# Designing a minibinder against SecB

The target is SecB from Shewanella, a chaperone that keeps proteins unfolded on their way to export. The binding site combines a strand at the start of its chain with a neighbouring helical surface and loop.

Target sequence: MKIQIVESEVLSLNVSRIPLEQLIEEKDKFKFSFTPEFEESKTKGYYITFSARIPHRNGVVYETEYRSEFKTNDEITEEFKNSKFMFINSPAIAYPFFRAFVANMMLVSGHEPMMLPTVNFVQLFERKGNYHEEELE

Starting minibinder, 69 residues: HRPITKRQLERLLDDIREQAAANGFTVEVEYDASPFENGGQPDEVTLYYRDEDGNVIEVEIPASKLYFN

Predicted structure:
Amino acid sequence: MKIQIVESEVLSLNVSRIPLEQLIEEKDKFKFSFTPEFEESKTKGYYITFSARIPHRNGVVYETEYRSEFKTNDEITEEFKNSKFMFINSPAIAYPFFRAFVANMMLVSGHEPMMLPTVNFVQLFERKGNYHEEELE
Amino acid sequence: HRPITKRQLERLLDDIREQAAANGFTVEVEYDASPFENGGQPDEVTLYYRDEDGNVIEVEIPASKLYFN
């Protein structure tokens, strides 16, 4: 099977100030999830959509949904939709592009870029999960 | 609009390798660097992933994905 990572699309983006009390309660956690998505009419492709809440040390929080499109040379099967490749490799391939987007978004919105931590998608898969949170340093 | 530079591509590939290493696997990377000699960029970058059975899955990053605006 040959796969191509193609277009990415920002589905939503919000930047807001966070009161100090709320920042304390949140403990400055990076919150992240991903979802494989499929269109009934598109059998040779799929999406990985990231949803993230990213606190910044300047007292703002970014909330964003970022969708990556993958095209395949063959029709995707139900087995592939539930595969390790779908839940481990696909998000791992898309994630570096998401990290770059976040850094650029922070810069153009007037804040120092922060490099998001890597995500261990194998551990998430072993726990049958798709959600990650981590305190940012 | 602007082609990716050699340095920018190297940073992207380092990020890809770092994320792969965090997941306990390596990724093999292949591309033709010769277009950089003329102010261009590679037409594509190919990533090779191995599954548990040793089968290779090929993932292509096209030139259209390599632009930064």

Initially, the binder's third strand pairs with the target's Ile3 and Ile5, while its first helix lies across the target's Pro96 and reaches Phe121. Each trial mutates the baseline, meaning the best design so far. All structures and outcomes here are computed, not measured.

## 1. What does L12V/D15I do?

In the binder's first helix, Leu12 rests against the target's Phe97, while Asp15 touches Pro96 and forms a salt bridge with Arg99. The modelled interaction gets much weaker. Ile15 still meets Pro96 but cannot pair with a charge, and the shorter Val12 has no stable contact. Either loss could be responsible.

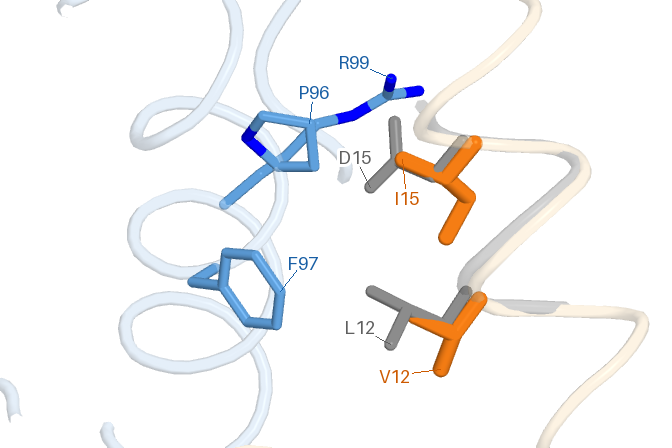
L12V/D15I beside the target's Pro96, Phe97 and Arg99, with old side chains gray, new ones orange and target residues blue. Here and below, any dashes link polar atoms that lie close in one sampled model; the text goes by what most predictions agree on, which may be fewer bonds.

## 2. How does I61V fare?

Ile61, on the binder's third strand, lies against the target's Ile5 and Phe97. The variant is predicted to bind more tightly and becomes the baseline. Valine keeps only the Phe97 contact, and the binder's Pro62 and Lys65 each lose an interaction. The smaller side chain may fit more comfortably, but the contacts do not explain the gain.

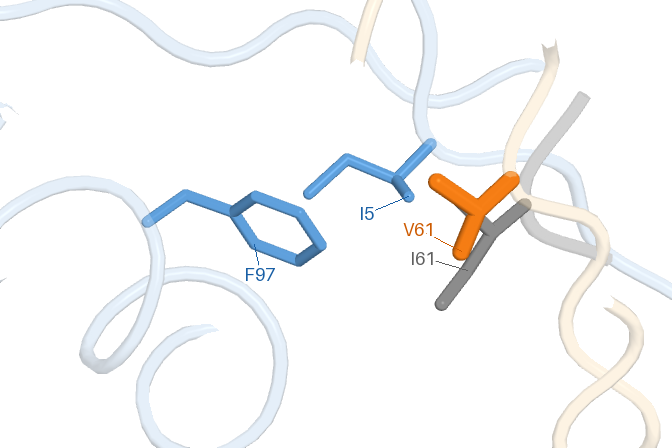
I61V with the target's Ile5 and Phe97.

## 3. What happens with D15P?

Asp15 now only grazes the target's Pro96. Proline here is predicted to be harmless, leaving the baseline unchanged. It makes no lasting contact, and the binder's Gln19 loses its hydrogen bond to the target's Val119 backbone. Although proline usually strains a helix, the aspartate apparently offers little to lose.

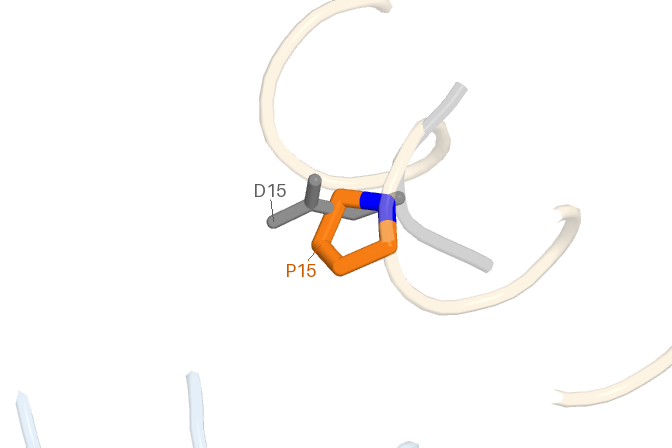
D15P, with the old binder laid onto the new pose and no target residue close enough to draw.

## 4. What about D15H?

Histidine replaces the same aspartate at the fringe of the target's Pro96. This design comes out behind in the prediction. His15 brushes the target's Thr118 and Val119, while the binder's Gln19 and Asn23 gain contacts with Phe121 and Ile88, respectively. Nothing in these contacts clearly accounts for the setback.

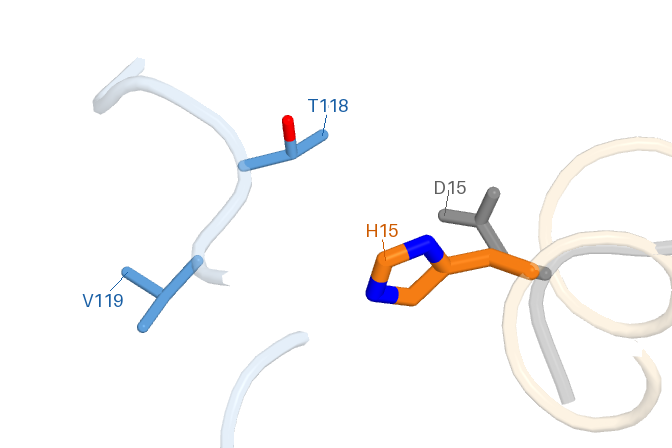
D15H near the target's Thr118 and Val119, with the old binder laid onto the new pose.

## 5. What follows from I16Y/E60N?

The binder's Ile16 sits on the target's Pro96. Its Glu60 makes backbone hydrogen bonds with Ile3 and Ile5, and both touches and hydrogen-bonds to Gln4. The pair is predicted to be very harmful. The binder adopts a different pose, with Tyr16 against the target's Arg127 and Asn60 without a steady partner. Losing the strand pairing there probably matters, though either mutation could trigger it.

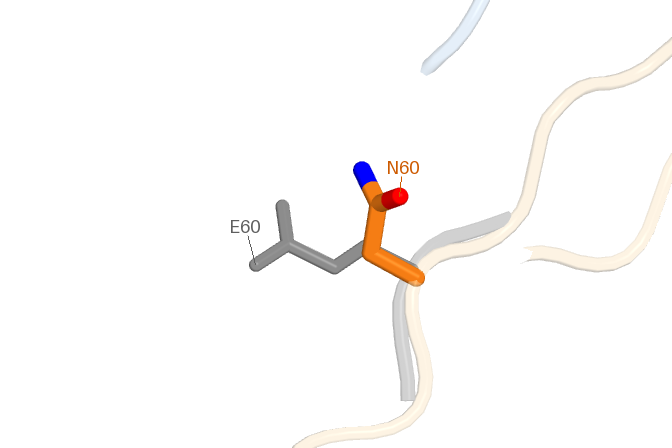
E60N, with the old binder laid onto the new pose and no target residue near enough to show.

## 6. What does N69L change?

Asn69, the binder's last residue, has no consistent contact with the target. The modelled interaction gets stronger, and N69L is carried forward. Leucine settles against the target's Asn104 and Val108, while the binder's Phe68 reaches Ala100 and its Val61 regains Ile5. A hydrophobic side chain plausibly anchors this loose end to the target's helix.

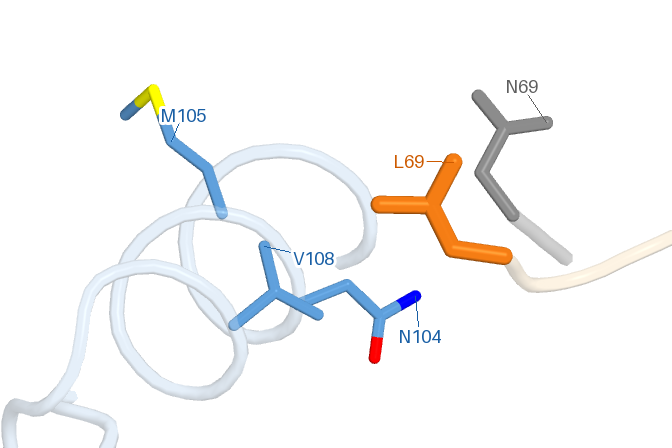
N69L with the target's Asn104, Met105 and Val108.

## 7. How does Y49D/S64D fare?

Tyr49, on the binder's second strand, covers the target's Ile93, and Ser64, in its third helix, skims Glu7. The variant is predicted to bind much more weakly. Asp49 touches the target's Phe85 and hydrogen-bonds to Asn89, while Asp64 finds no stable partner. Removing a ring from a hydrophobic patch may be costly, as may placing a negative charge near Glu7.

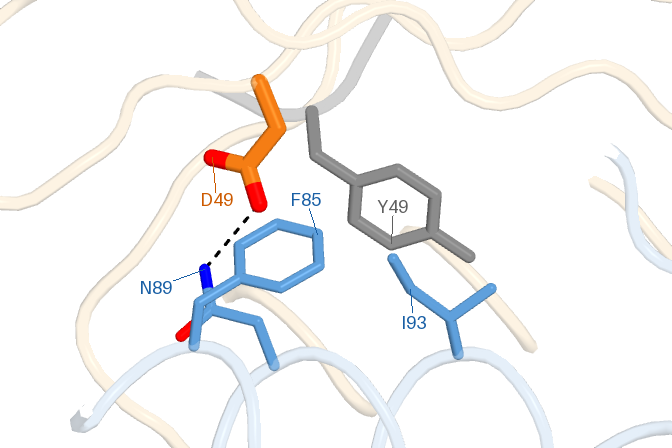
Y49D with the target's Phe85, Asn89 and Ile93.

## 8. What happens with A22L/E60W?

The binder's Ala22 lightly touches the target's Thr118, Val119 and Asn120, while Glu60 pairs with its first strand and rests on Gln4. The design comes out far behind in the prediction. Leu22 presses against all three loop residues and Trp60 preserves the pairing, but the binder's Glu18 loses a salt bridge to the target's Arg99, which Asp15 picks up. Added bulk at either position may disturb the fit.

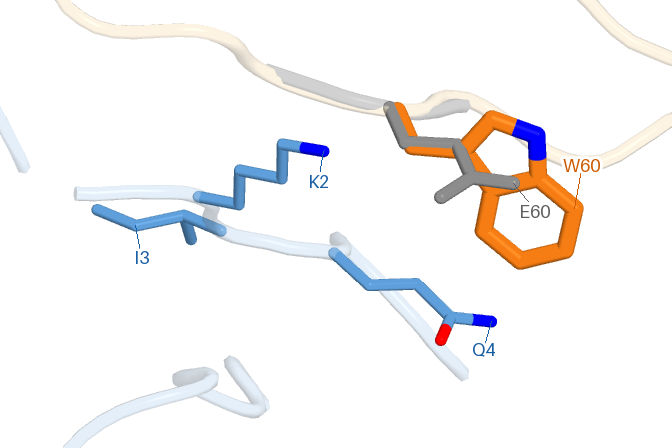
E60W with the target's Lys2, Ile3 and Gln4.

## 9. What does E58F/P62S do?

The binder's Glu58 makes backbone hydrogen bonds with the target's Met1 and Ile3 and a salt bridge with Lys2. Pro62 just reaches Gln4 and Ile5. Together the mutations are predicted to be very harmful. No reliable pose emerges, so new contacts cannot be read. Losing the charge pair is one possible cause, and loosening the strand's end by removing proline is another.

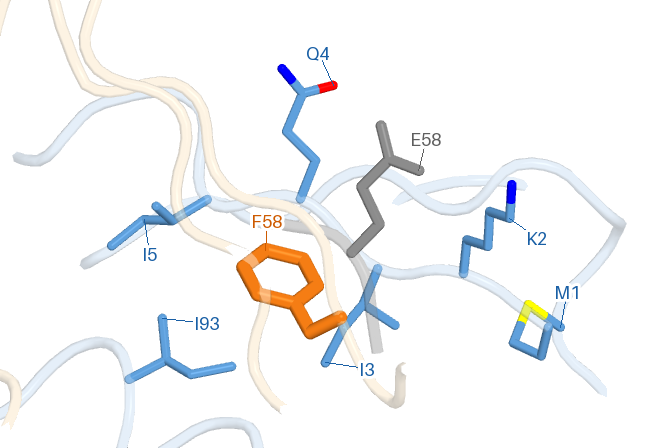
E58F with the target's Met1 through Ile5, and Ile93.

## 10. What follows from N23L/V59I?

The binder's Asn23 touches the target's Phe121 and hydrogen-bonds to its backbone, while Val59 nestles against Ile3 and Ile93. The modelled interaction becomes far weaker. The pose shifts, putting Leu23 on the target's Lys84 and Ile88, and Ile59 on Ile3 and Phe85. Leucine's side chain cannot hydrogen-bond, which may release the helix, but the larger Ile59 could also contribute.

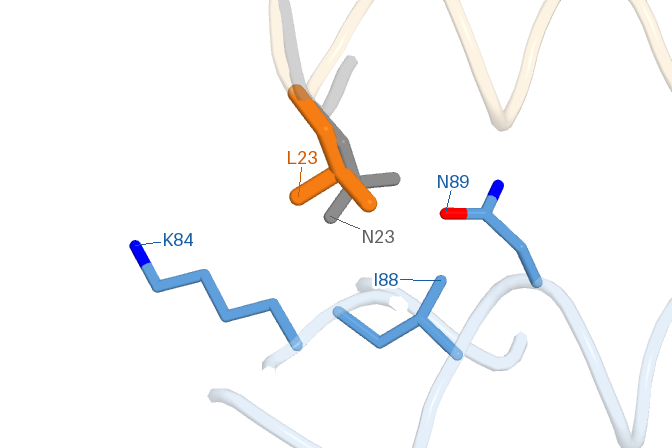
N23L near the target's Lys84, Ile88 and Asn89, with the old binder laid onto the new pose.

## 11. What does I16Y do alone?

The binder's Ile16 still rests on the target's Pro96. With tyrosine there, it is predicted to bind more weakly. Tyr16 touches the target's Pro96 and Ile93 and hydrogen-bonds to the Ile93 backbone, but the binder's Glu18 loses Arg99 and Thr118, and its Gln19 loses Tyr95. The large ring seems to fit at its neighbours' expense.

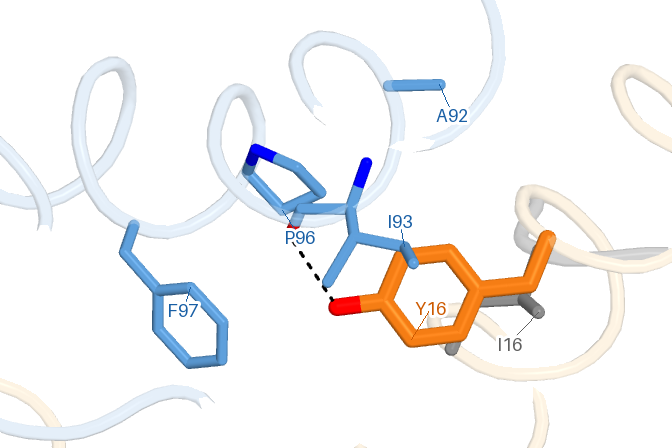
I16Y with the target's Ala92, Ile93, Pro96 and Phe97, the old binder laid onto the new pose.

## 12. What about V56I?

The binder's Val56, on its third strand, has only a glancing contact with the target's Met1. The mutation is predicted to be harmless but is not adopted. Isoleucine stays just as peripheral, so its extra carbon probably has little to engage.

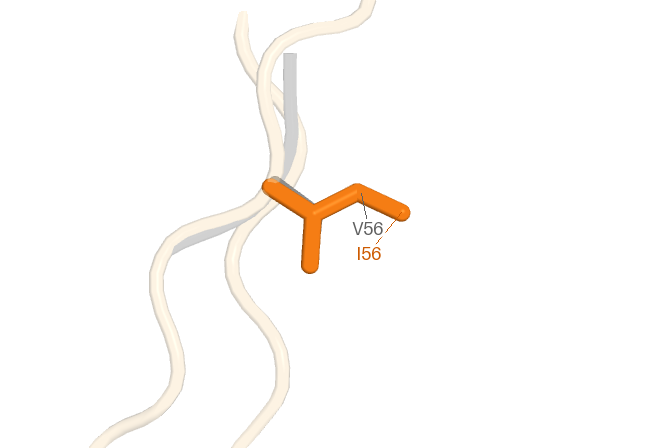
V56I, with no target residue close enough to draw.

## 13. How does A22V/K65V fare?

The binder's Ala22 skims the target's loop from Thr118 to Asn120. Lys65 lies against Ile5, Val6 and Phe97, with hydrogen bonds to Ser8 and the Val6 backbone. The pair is predicted to be helpful and joins the baseline. Val22 meets the target's Thr118 and Asn120, Val65 keeps Val6 and Phe97, and the binder's Ile16 and Leu69 also reach Phe97. Compact nonpolar packing may outweigh the lost hydrogen bonds, though neither mutation can be credited alone.

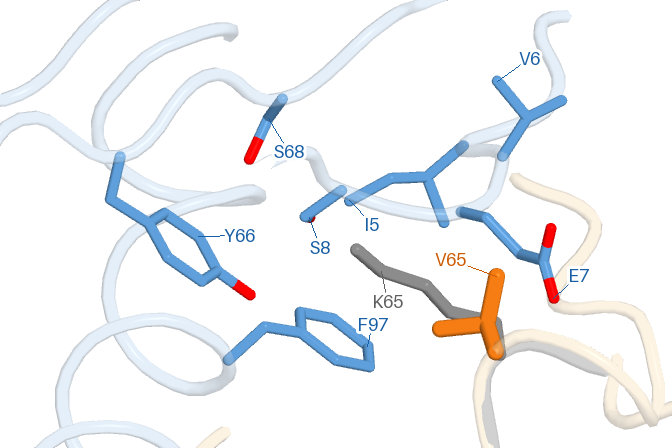
K65V with the target's Ile5 through Ser8, Tyr66, Ser68 and Phe97.

## 14. What does P62L change?

Pro62 ends the binder's third strand against the target's Gln4. The prediction is essentially unchanged, so proline stays. Leucine, whose backbone can donate a hydrogen bond, pairs with the target's Ile5 and touches Val6. Losses elsewhere, including the bond from the binder's Asn23 to the target's Phe121, may offset these gains.

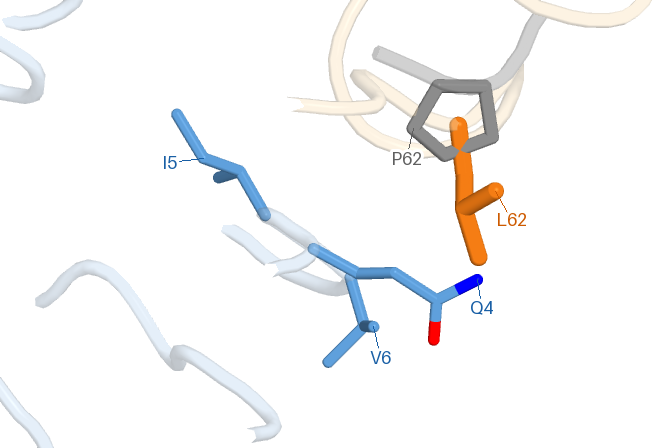
P62L with the target's Gln4, Ile5 and Val6.

## 15. What does N23L do alone?

The binder's Asn23 now touches the target's Ala92 and Phe121, hydrogen-bonding to the latter's backbone. The variant comes out behind in the prediction. Leu23 instead meets the target's Ile88 and Val122, and the binder's Phe25 loses Ile88. Hydrophobic contact appears to be a poor substitute for an amide that satisfies the target's backbone.

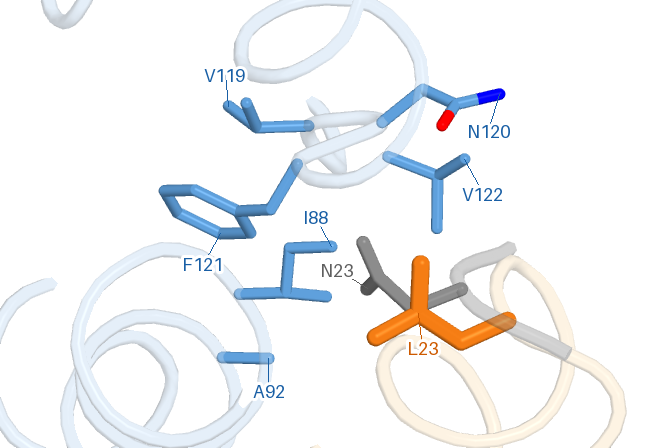
N23L with the target's Ile88, Ala92 and Val119 through Val122.

## 16. What happens with F25Y?

Phe25, in a binder loop, lies against the target's Ile88 and Asn89. The modelled interaction stays about level, and the baseline stands. Tyrosine hydrogen-bonds to Asn89 but gives up the packing, which looks like an even trade.

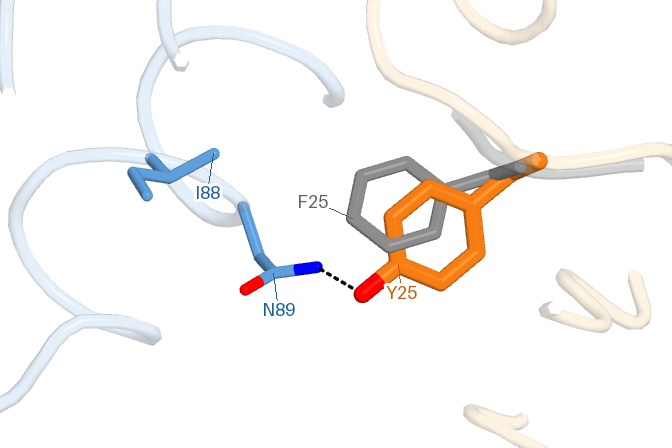
F25Y with the target's Ile88 and Asn89.

## What does this target want from a binder?

The best design carries A22V/I61V/K65V/N69L and comes out far ahead of the start in the prediction, with a confidently modelled interface.

Final sequence: HRPITKRQLERLLDDIREQAAVNGFTVEVEYDASPFENGGQPDEVTLYYRDEDGNVIEVEVPASVLYFL

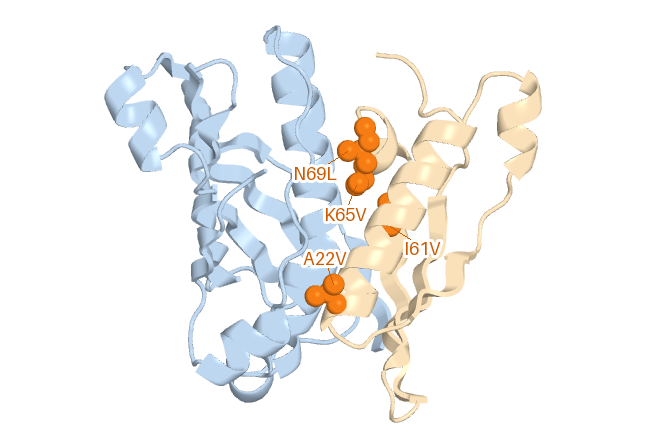
The final complex, with the target pale blue, the binder pale orange and side chains that differ from the start as orange spheres.

The predictions favor a binder strand paired through Glu58 and Glu60 with the target's Met1, Ile3 and Ile5, with Glu58 also meeting Lys2. Beside it, they favor aliphatic side chains around the target's Phe97, supplied by the binder's Ile16, Val61, Val65 and Leu69. The binder's Tyr49 and Val59 cover the target's Ile93.

Along the binder's first helix, the favored design keeps polar anchors: Glu18 for the target's Arg99, and Gln19 and Asn23 for the backbone of Val119 and Phe121. Val22 adds modest packing nearby. Binder positions 25, 56 and 62 tolerate the substitutions tried.

The predictions argue against histidine at binder position 15, tyrosine at 16 and leucine at 23. Replacing Tyr49, Glu58 or Glu60 also looks risky, although each is changed only alongside another mutation. New contacts alone are a poor guide, since a side chain that gains some can cost its neighbours theirs.